Client: The target is a Peptidase M41 domain-containing protein from Nitrobacter, with this sequence: MGKKETIAHHEAGHAVIARVLDIPVSYATLDALDGAGAVVTTSSATHLAPDDLEAPEKYAIVALAGPQAQHHYRPMSLAAQNRACDGGWRVDRANATSLLAMLVLRQHGKPAVPGSYVELDGPETEEFGRLFSHTTQKTADLVQENWSAIQRVAAALLSRPALTEEDIDALIAAHDN

The starting design is a 63-residue minibinder: MRRFSEEDAEALKGMSVEEAIEAIRSMGFEVPVVRAKDGVILVIFDEDNNAYVVFKPFTEEER

Predicted structure:
């Protein structure tokens, strides 16, 4: 069981959960120029309207879905996860954290965009904690509910240079029958 | 399997932020940090990808 298979499930988690949540995906690959797989959306979090209260959580779930799927495929020790943080988990977790902090500010009437200075007050900190717990559980549930699709997309990533949004949607739908 | 517990969270209360982050790292957890008024928020991911969110107030020395 190779390192490439664990990475394929990581990227498949991003791709499948993005499509389940209706987030556009330009393509997915294991052979990006920098040697890492990628899920690219045409509508990044940087373009979200400042008062959007739904999209930040969806993007946070997509970010957390990579590590979640990778761990679901093959449970990882903390030491292995720390190595994965150097390879991409840190970015996924940082993105989810930033998105959920931004959502909390928006829920309190403070327009926030990616890159803004973020500092939560007491009530915002309490809400952030509840929101994060809810989001991690929802991510775990979605990965489990869509596991067959994630496996099919991971297998396709191992055999093809790239998958388009249409490829991913077809692989998700193939099991429904 | 190592999980972050409420007992672990209690142990952090007397530490500086820097000491708390180092302690959590030495236990093997990854910890993103968010700025908060009068302290920091530590997001601690356990082996099962559960996130434990802990508010760590600044000590008087840190204020």
């Amino acid at each position: 069981m190779g390192k490439k298979e664990t990475i394929a499930h990581h990227e498949a988690g991003h791709a499948v959960i993005a499509r389940v949540l209706d987030i556009p995906v330009s393509y997915a690959t294991l052979d990006a120029l920098d040697g890492a797989g990628a899920v690219v959306t045409t509508s990044s979090a940087t373009h979200l309207a400042p008062d959007d209260l739904e999209a930040p959580e969806k993007y946070a779930i997509v970010a957390l879905a990579g590590p979640q799927a990778q761990h679901h495929y093959r449970p990882m020790s903390l030491a292995a996860q720390n190595r994965a943080c150097d390879g991409g988990w840190r970015v996924d977790r940082a993105n989810a954290t930033s998105l959920l902090a931004m959502l909390v500010l928006r829920q309190h009437g403070k327009p926030a965009v990616p890159g803004s200075y973020v500092e939560l007050d007491g009530p915002e900190t309490e809400e952030f904690g509840r929101l994060f717990s809810h989001t991690t559980q929802k991510t775990a549930d979605l990965v489990q509910e869509n596991w067959s699709a994630i496996q099919r997309v991971a297998a396709a990533l191992l055999s093809r240079p790239a998958l388009t949004e249409e490829d991913i949607d077809a692989l998700i739908a193939a099991h429904d029958n | 399997m190592r999980r972050f517990s409420e007992e672990d969270a209690e142990a952090l209360k007397g530490m500086s932020v820097e000491e708390a982050i180092e302690a959590i790292r030495s236990m093997g957890f990854e910890v993103p940090v968010v700025r908060a008024k009068d302290g920091v928020i530590l997001v601690i991911f356990d082996e099962d990808n559960n996130a434990y969110v802990v508010f760590k107030p600044f000590t008087e020395e840190e204020r």

How does it sit?

Consultant: Every structure and binding effect we discuss is predicted by computer, not measured. The binder lays three strands against the target's helices. Its Val34, Ile41, Val43, Phe45, Ala51 and Val53 cover a hydrophobic patch around target Leu120, Phe128 and Phe132, while its Arg35 and Lys37 form backbone hydrogen bonds with Leu120. Binder loops reach a more polar region, including target Gln81, Asn82, Arg90 and Arg93, and gather around target Leu78. Each trial starts from the best design so far, the template.

Client: The first trial is E30W+R35Y. What happens?

Consultant: Binder Glu30 touches target Cys85 and forms a salt bridge with Arg90; binder Arg35 lies against target Tyr117 and Glu119. The variant underperforms badly in silico and cannot be placed reliably. Losing the salt bridge may contribute, but either substitution could be responsible.

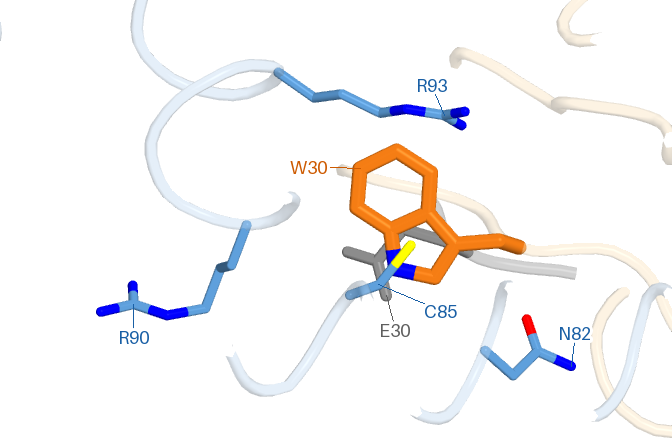
E30W beside target Asn82, Cys85, Arg90 and Arg93, with the old side chain gray, the new one orange and target residues blue. Dashes in these pictures mark polar contacts in a single prediction; the text goes by what most predictions agree on, which may be fewer bonds.

Client: What about V34I+D46L?

Consultant: Binder Val34 rests on target Leu120 and Phe128, while binder Asp46 only grazes target Leu78, Gln81 and Arg93. Predicted binding is far weaker, with no dependable pose. Isoleucine might crowd a snug site, or leucine might suit its partly polar surroundings poorly.

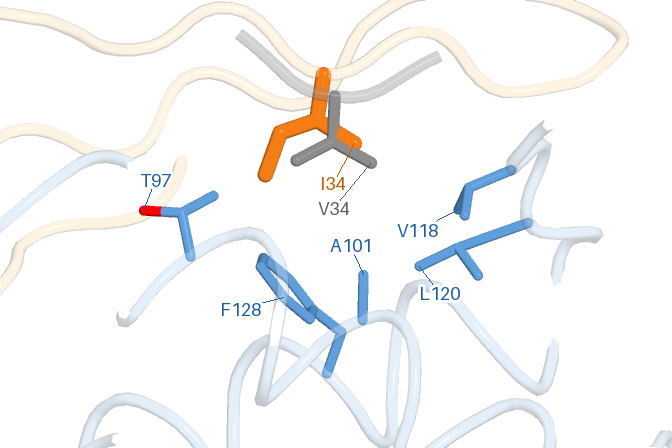
V34I, overlaid on the template's pose, with target Thr97, Ala101, Val118, Leu120 and Phe128.

Client: And A51K?

Consultant: Binder Ala51, on the third strand, touches target Phe132. This variant is predicted to bind much more weakly. Its placement is uncertain, but a long, charged side chain probably fits poorly against that aromatic ring.

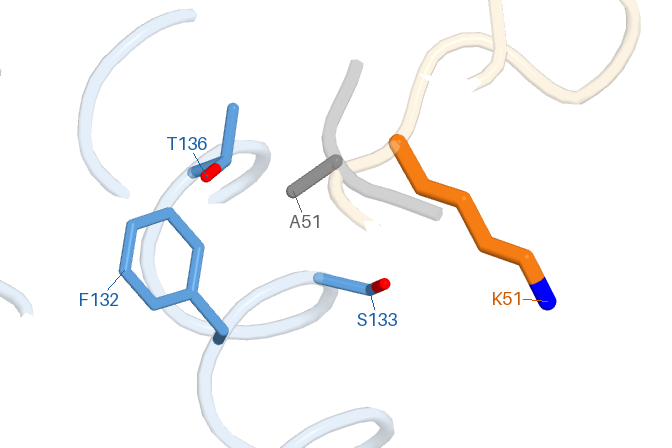
A51K with target Phe132, Ser133 and Thr136.

Client: How does the opposite charge, A51E, fare?

Consultant: It replaces the same methyl group beside target Phe132, and it too falls far behind in silico, without a settled pose. Since both charges fare poorly, the site seems to prefer something compact and nonpolar.

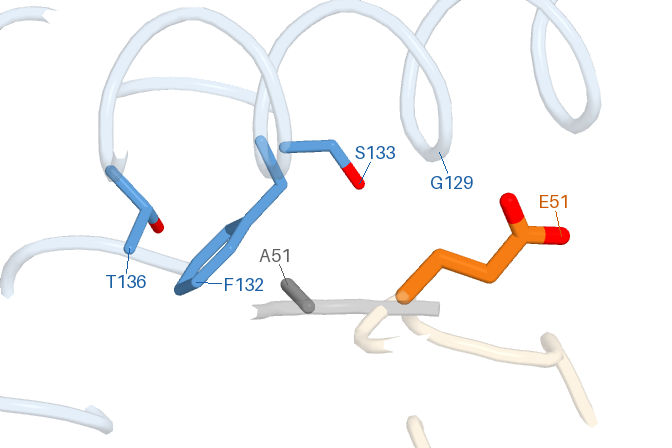
A51E with target Gly129, Phe132, Ser133 and Thr136.

Client: What does R2K+A51P do?

Consultant: Binder Arg2 leans on target Leu78, and binder Ala51 on target Phe132. The pair greatly outperforms the template in silico, so both substitutions carry forward. Lys2 keeps the Leu78 contact, and Pro51 reaches target Thr136 as well as Phe132. Among other shifts, binder Asn49 gains a hydrogen bond to the backbone of target Pro67. Proline's compact ring plausibly fills the site better, though neither substitution is tested alone.

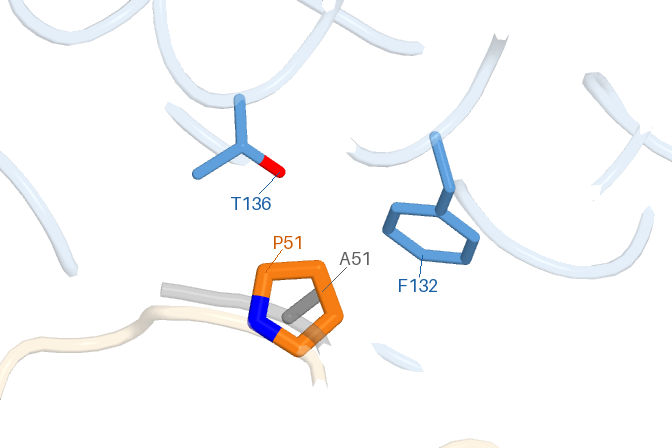
A51P with target Phe132 and Thr136.

Client: Next is E47N.

Consultant: Binder Glu47 sits in a loop against target Ser77 and Leu78. Its side chain hydrogen bonds to the Leu78 backbone, and its own backbone to target His71 and Gln81. The variant is predicted to bind far more weakly. Asn47 keeps the His71 and Gln81 bonds but loses the Leu78 bond and the Ser77 contact, perhaps because it is too short.

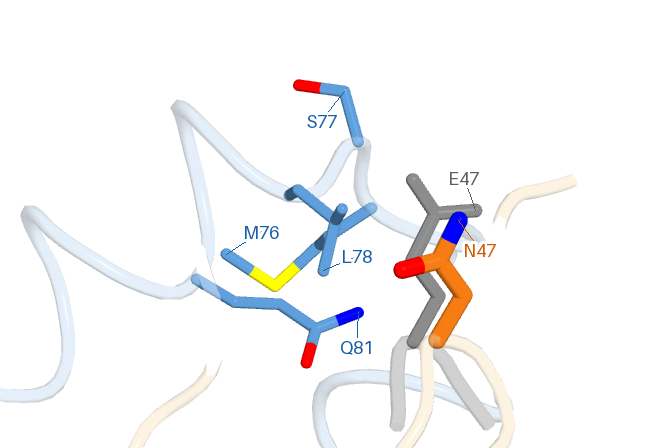
E47N with target Met76, Ser77, Leu78 and Gln81.

Client: What comes of N50P?

Consultant: Binder Asn50 only brushes target Thr136. In silico, the substitution underperforms severely, leaving the pose unresolved. With so little contact to lose, the likely cause is structural: proline removes a backbone hydrogen bond donor and may distort the third strand here.

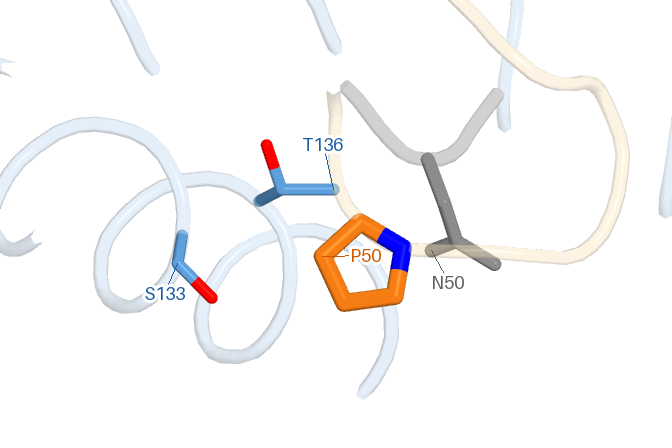
N50P, overlaid on the template's pose, with target Ser133 and Thr136.

Client: And I41A?

Consultant: Binder Ile41, on the second strand, nestles among target Leu120, Thr125 and Phe128. Modelled binding becomes much weaker. Ala41 retains only a glancing contact with Thr125, suggesting that this patch needs more hydrophobic bulk.

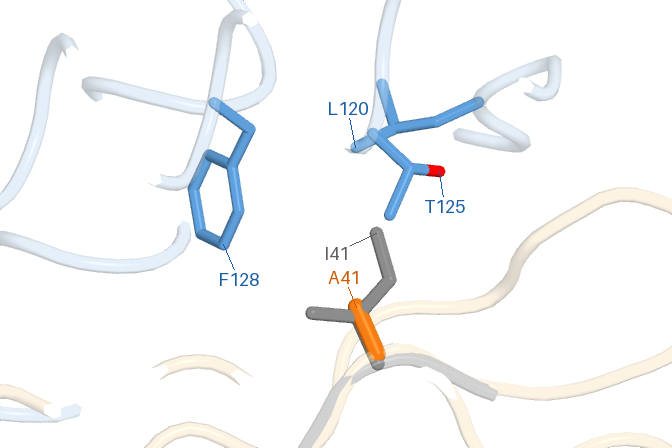
I41A with target Leu120, Thr125 and Phe128.

Client: How about F45E+F55Y?

Consultant: Binder Phe45 contacts target Leu64, Arg93 and Phe132, whereas binder Phe55 hardly reaches target Thr125. This pair underperforms by a wide margin in silico and yields no trustworthy pose. Putting a charge in place of the well-packed Phe45 ring is the likelier cause, but the effects are not separated.

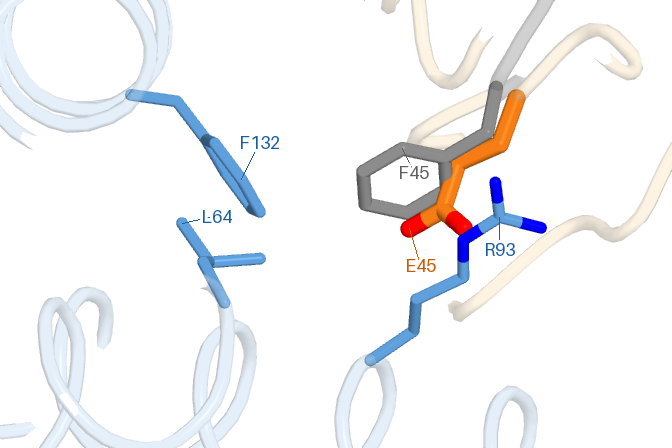
F45E, overlaid on the template's pose, with target Leu64, Arg93 and Phe132.

Client: What happens with E30W+E47D?

Consultant: Binder Glu30 pairs with target Arg90, and binder Glu47 bonds to the backbone of target Leu78. Much weaker binding is predicted, and the arrangement is uncertain. Both substitutions could hurt, since tryptophan cannot form a salt bridge and aspartate has less reach than glutamate.

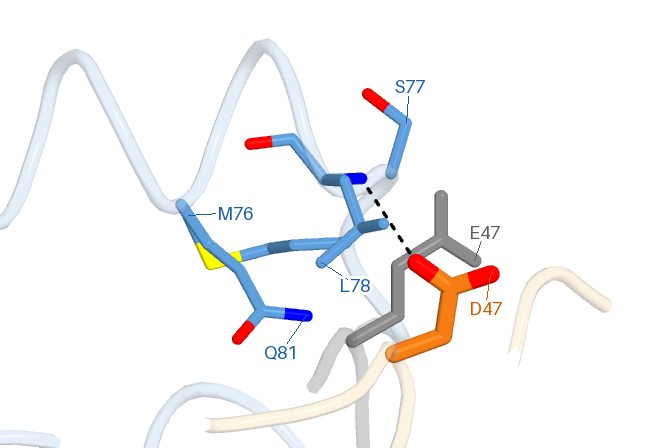
E47D with target Met76, Ser77, Leu78 and Gln81.

Client: And with I41K?

Consultant: Binder Ile41 fills the space by target Leu120, Thr125 and Phe128. Lysine there underperforms heavily in silico, with no reliable placement. Taken with alanine, this suggests that the side chain must be both substantial and nonpolar.

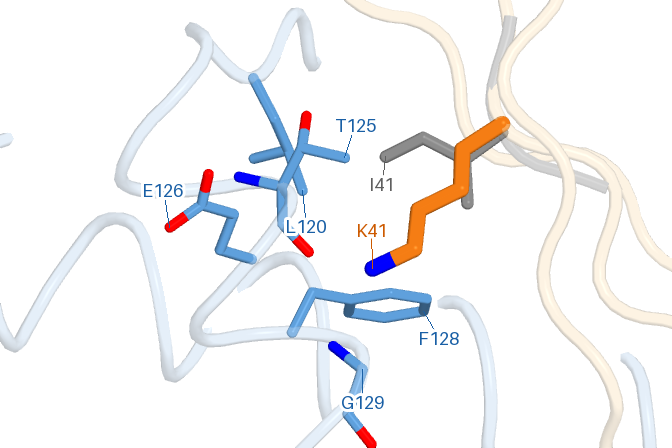
I41K, overlaid on the template's pose, with target Leu120, Thr125, Glu126, Phe128 and Gly129.

Client: What about P32H?

Consultant: Binder Pro32, on the first strand, touches target Arg93 and Thr97. The variant is predicted to bind more tightly and becomes the template. His32 lies against target Arg90, Arg93 and Ala94, where a flat, polar ring may suit the arginines. The gain comes even though binder Asp48 and Asn49 lose their hydrogen bonds to target His71 and Pro67, respectively.

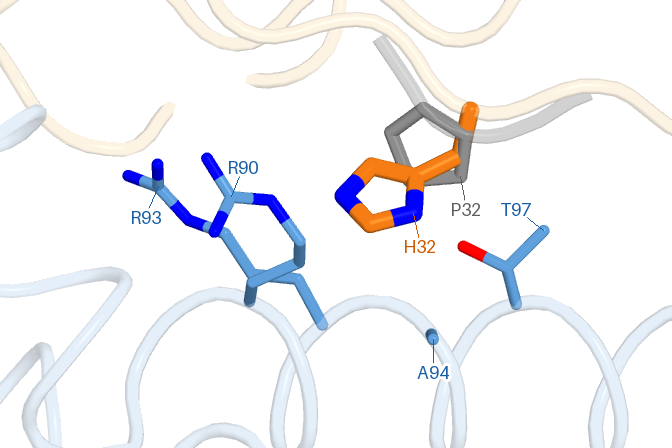
P32H with target Arg90, Arg93, Ala94 and Thr97.

Client: How does E47L+N50I do?

Consultant: Binder Glu47 still bonds to target Leu78 and Gln81, and binder Asn50 skims target Thr136. The template far outperforms this variant in silico. Leu47 touches target Ser77 and Leu78 and its backbone bonds to His71, but both earlier bonds disappear, as does the one from binder Gly28 to target Asn82. Ile50 adds no contact. Leucine's inability to form side-chain hydrogen bonds may matter, though Ile50 could share the blame.

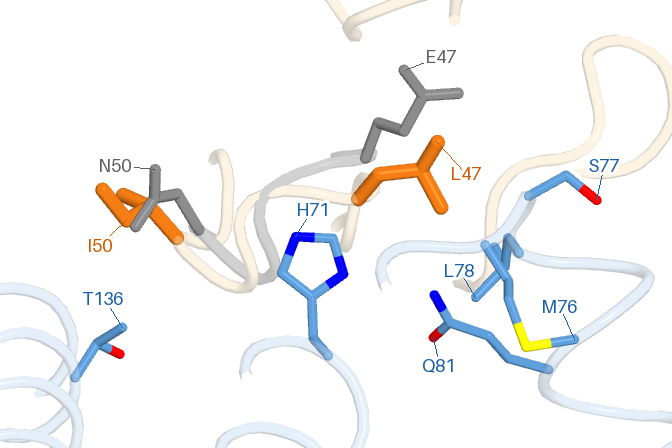
E47L+N50I with target His71, Met76, Ser77, Leu78, Gln81 and Thr136.

Client: Next is F29Y+A36I.

Consultant: Binder Phe29 rests against target Leu78; binder Ala36 has only faint contact with target Glu119, Leu120 and Thr125. Computed binding is far weaker, and no clear pose emerges. Isoleucine might disturb the neighbouring backbone bonds to Leu120, but the tyrosine hydroxyl cannot be ruled out.

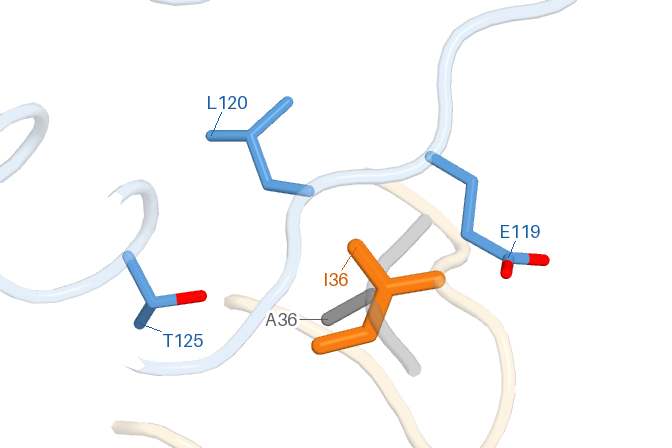
A36I, overlaid on the template's pose, with target Glu119, Leu120 and Thr125.

Client: What does E30W+A36D give?

Consultant: In this template, binder Glu30 touches target Cys85 and forms its salt bridge with Arg93, while binder Ala36 lies near target Glu119. The pair underperforms sharply in silico, with its position in doubt. The salt bridge is necessarily lost, and Glu119 might repel the new aspartate.

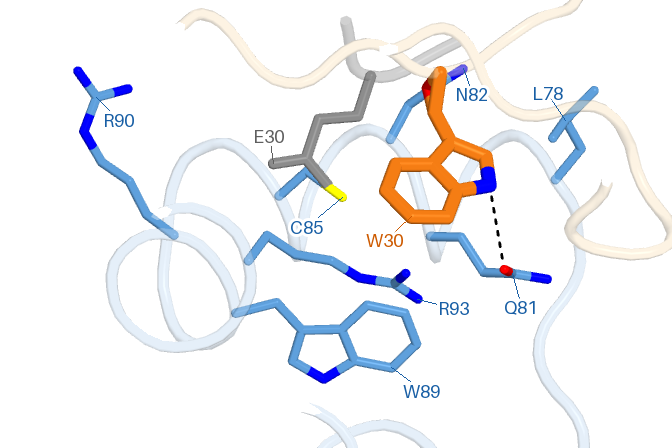
E30W with target Leu78, Gln81, Asn82, Cys85, Trp89, Arg90 and Arg93.

Client: And K2E+N49R?

Consultant: Binder Lys2 meets target Leu78, and binder Asn49 touches target Trp89 and hydrogen bonds to Arg93. The prediction is much weaker binding, without a credible pose. An arginine beside target Arg93 could bring crowding and repulsion, although the charge reversal at binder position 2 may also count.

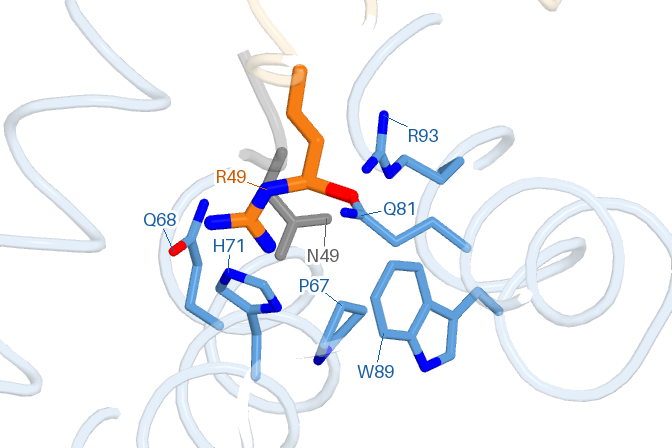
N49R with target Pro67, Gln68, His71, Gln81, Trp89 and Arg93.

Client: What about E47K?

Consultant: Binder Glu47 lies along target Ser77 and Leu78, bonding to the latter's backbone and to Gln81. The lysine variant is predicted to bind more weakly. Lys47 keeps only the Gln81 bond, and binder Lys2, Gly28 and Phe29 lose their contacts too. The missing Leu78 hydrogen bond is again a plausible cause, but the contacts do not explain why lysine costs less than asparagine.

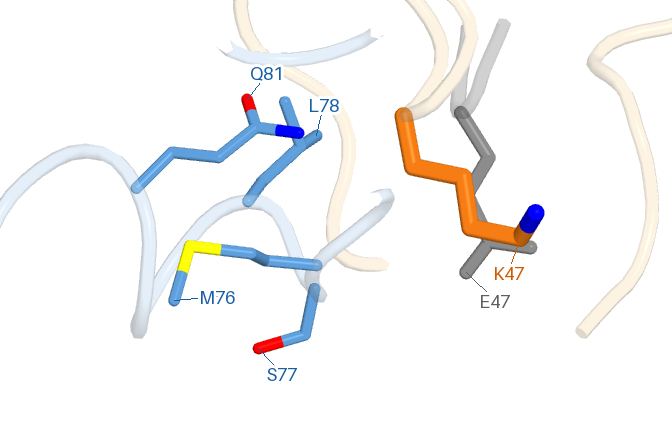
E47K with target Met76, Ser77, Leu78 and Gln81.

Client: Which design comes out best overall?

Consultant: The one carrying R2K+P32H+A51P, which has a confidently modelled interface and is predicted to bind far more tightly than the start: MKRFSEEDAEALKGMSVEEAIEAIRSMGFEVHVVRAKDGVILVIFDEDNNPYVVFKPFTEEER

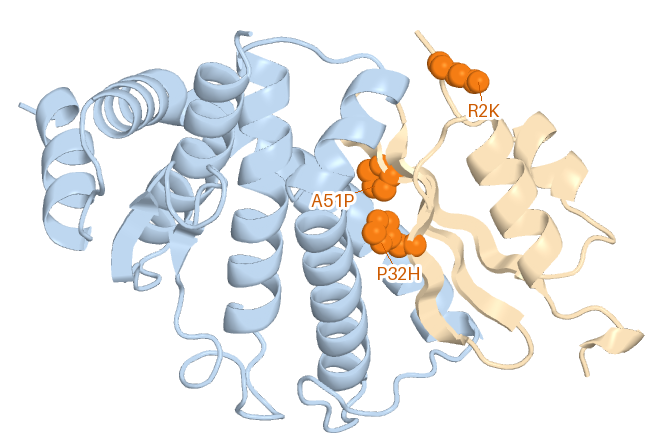
The final complex, with the target pale blue, the binder pale orange and the side chains changed by R2K+P32H+A51P as orange spheres.

Client: So what does this target want from a binder?

Consultant: The predictions favor a nonpolar sheet face over target Leu120, Phe128 and Phe132. Binder position 41 needs hydrophobic bulk, accompanied by Val34, Val43, Phe45 and Val53, while position 51 suits a compact, uncharged residue, with proline scoring best alongside Lys2. Binder Arg35 and Lys37 hold the edge through backbone bonds to target Leu120.

On the polar side, they favor binder His32 against target Arg90 and Arg93, and binder Glu47 reaching the backbone of target Leu78. Binder Glu30 and Asn49 look worth keeping as partners for target Arg93, though they change only in paired substitutions.

They argue against charge at binder position 51, alanine or lysine at 41, proline at 50 and replacing Glu47. More tentatively, since other substitutions accompany them, they disfavor tryptophan at 30 and larger side chains at 36.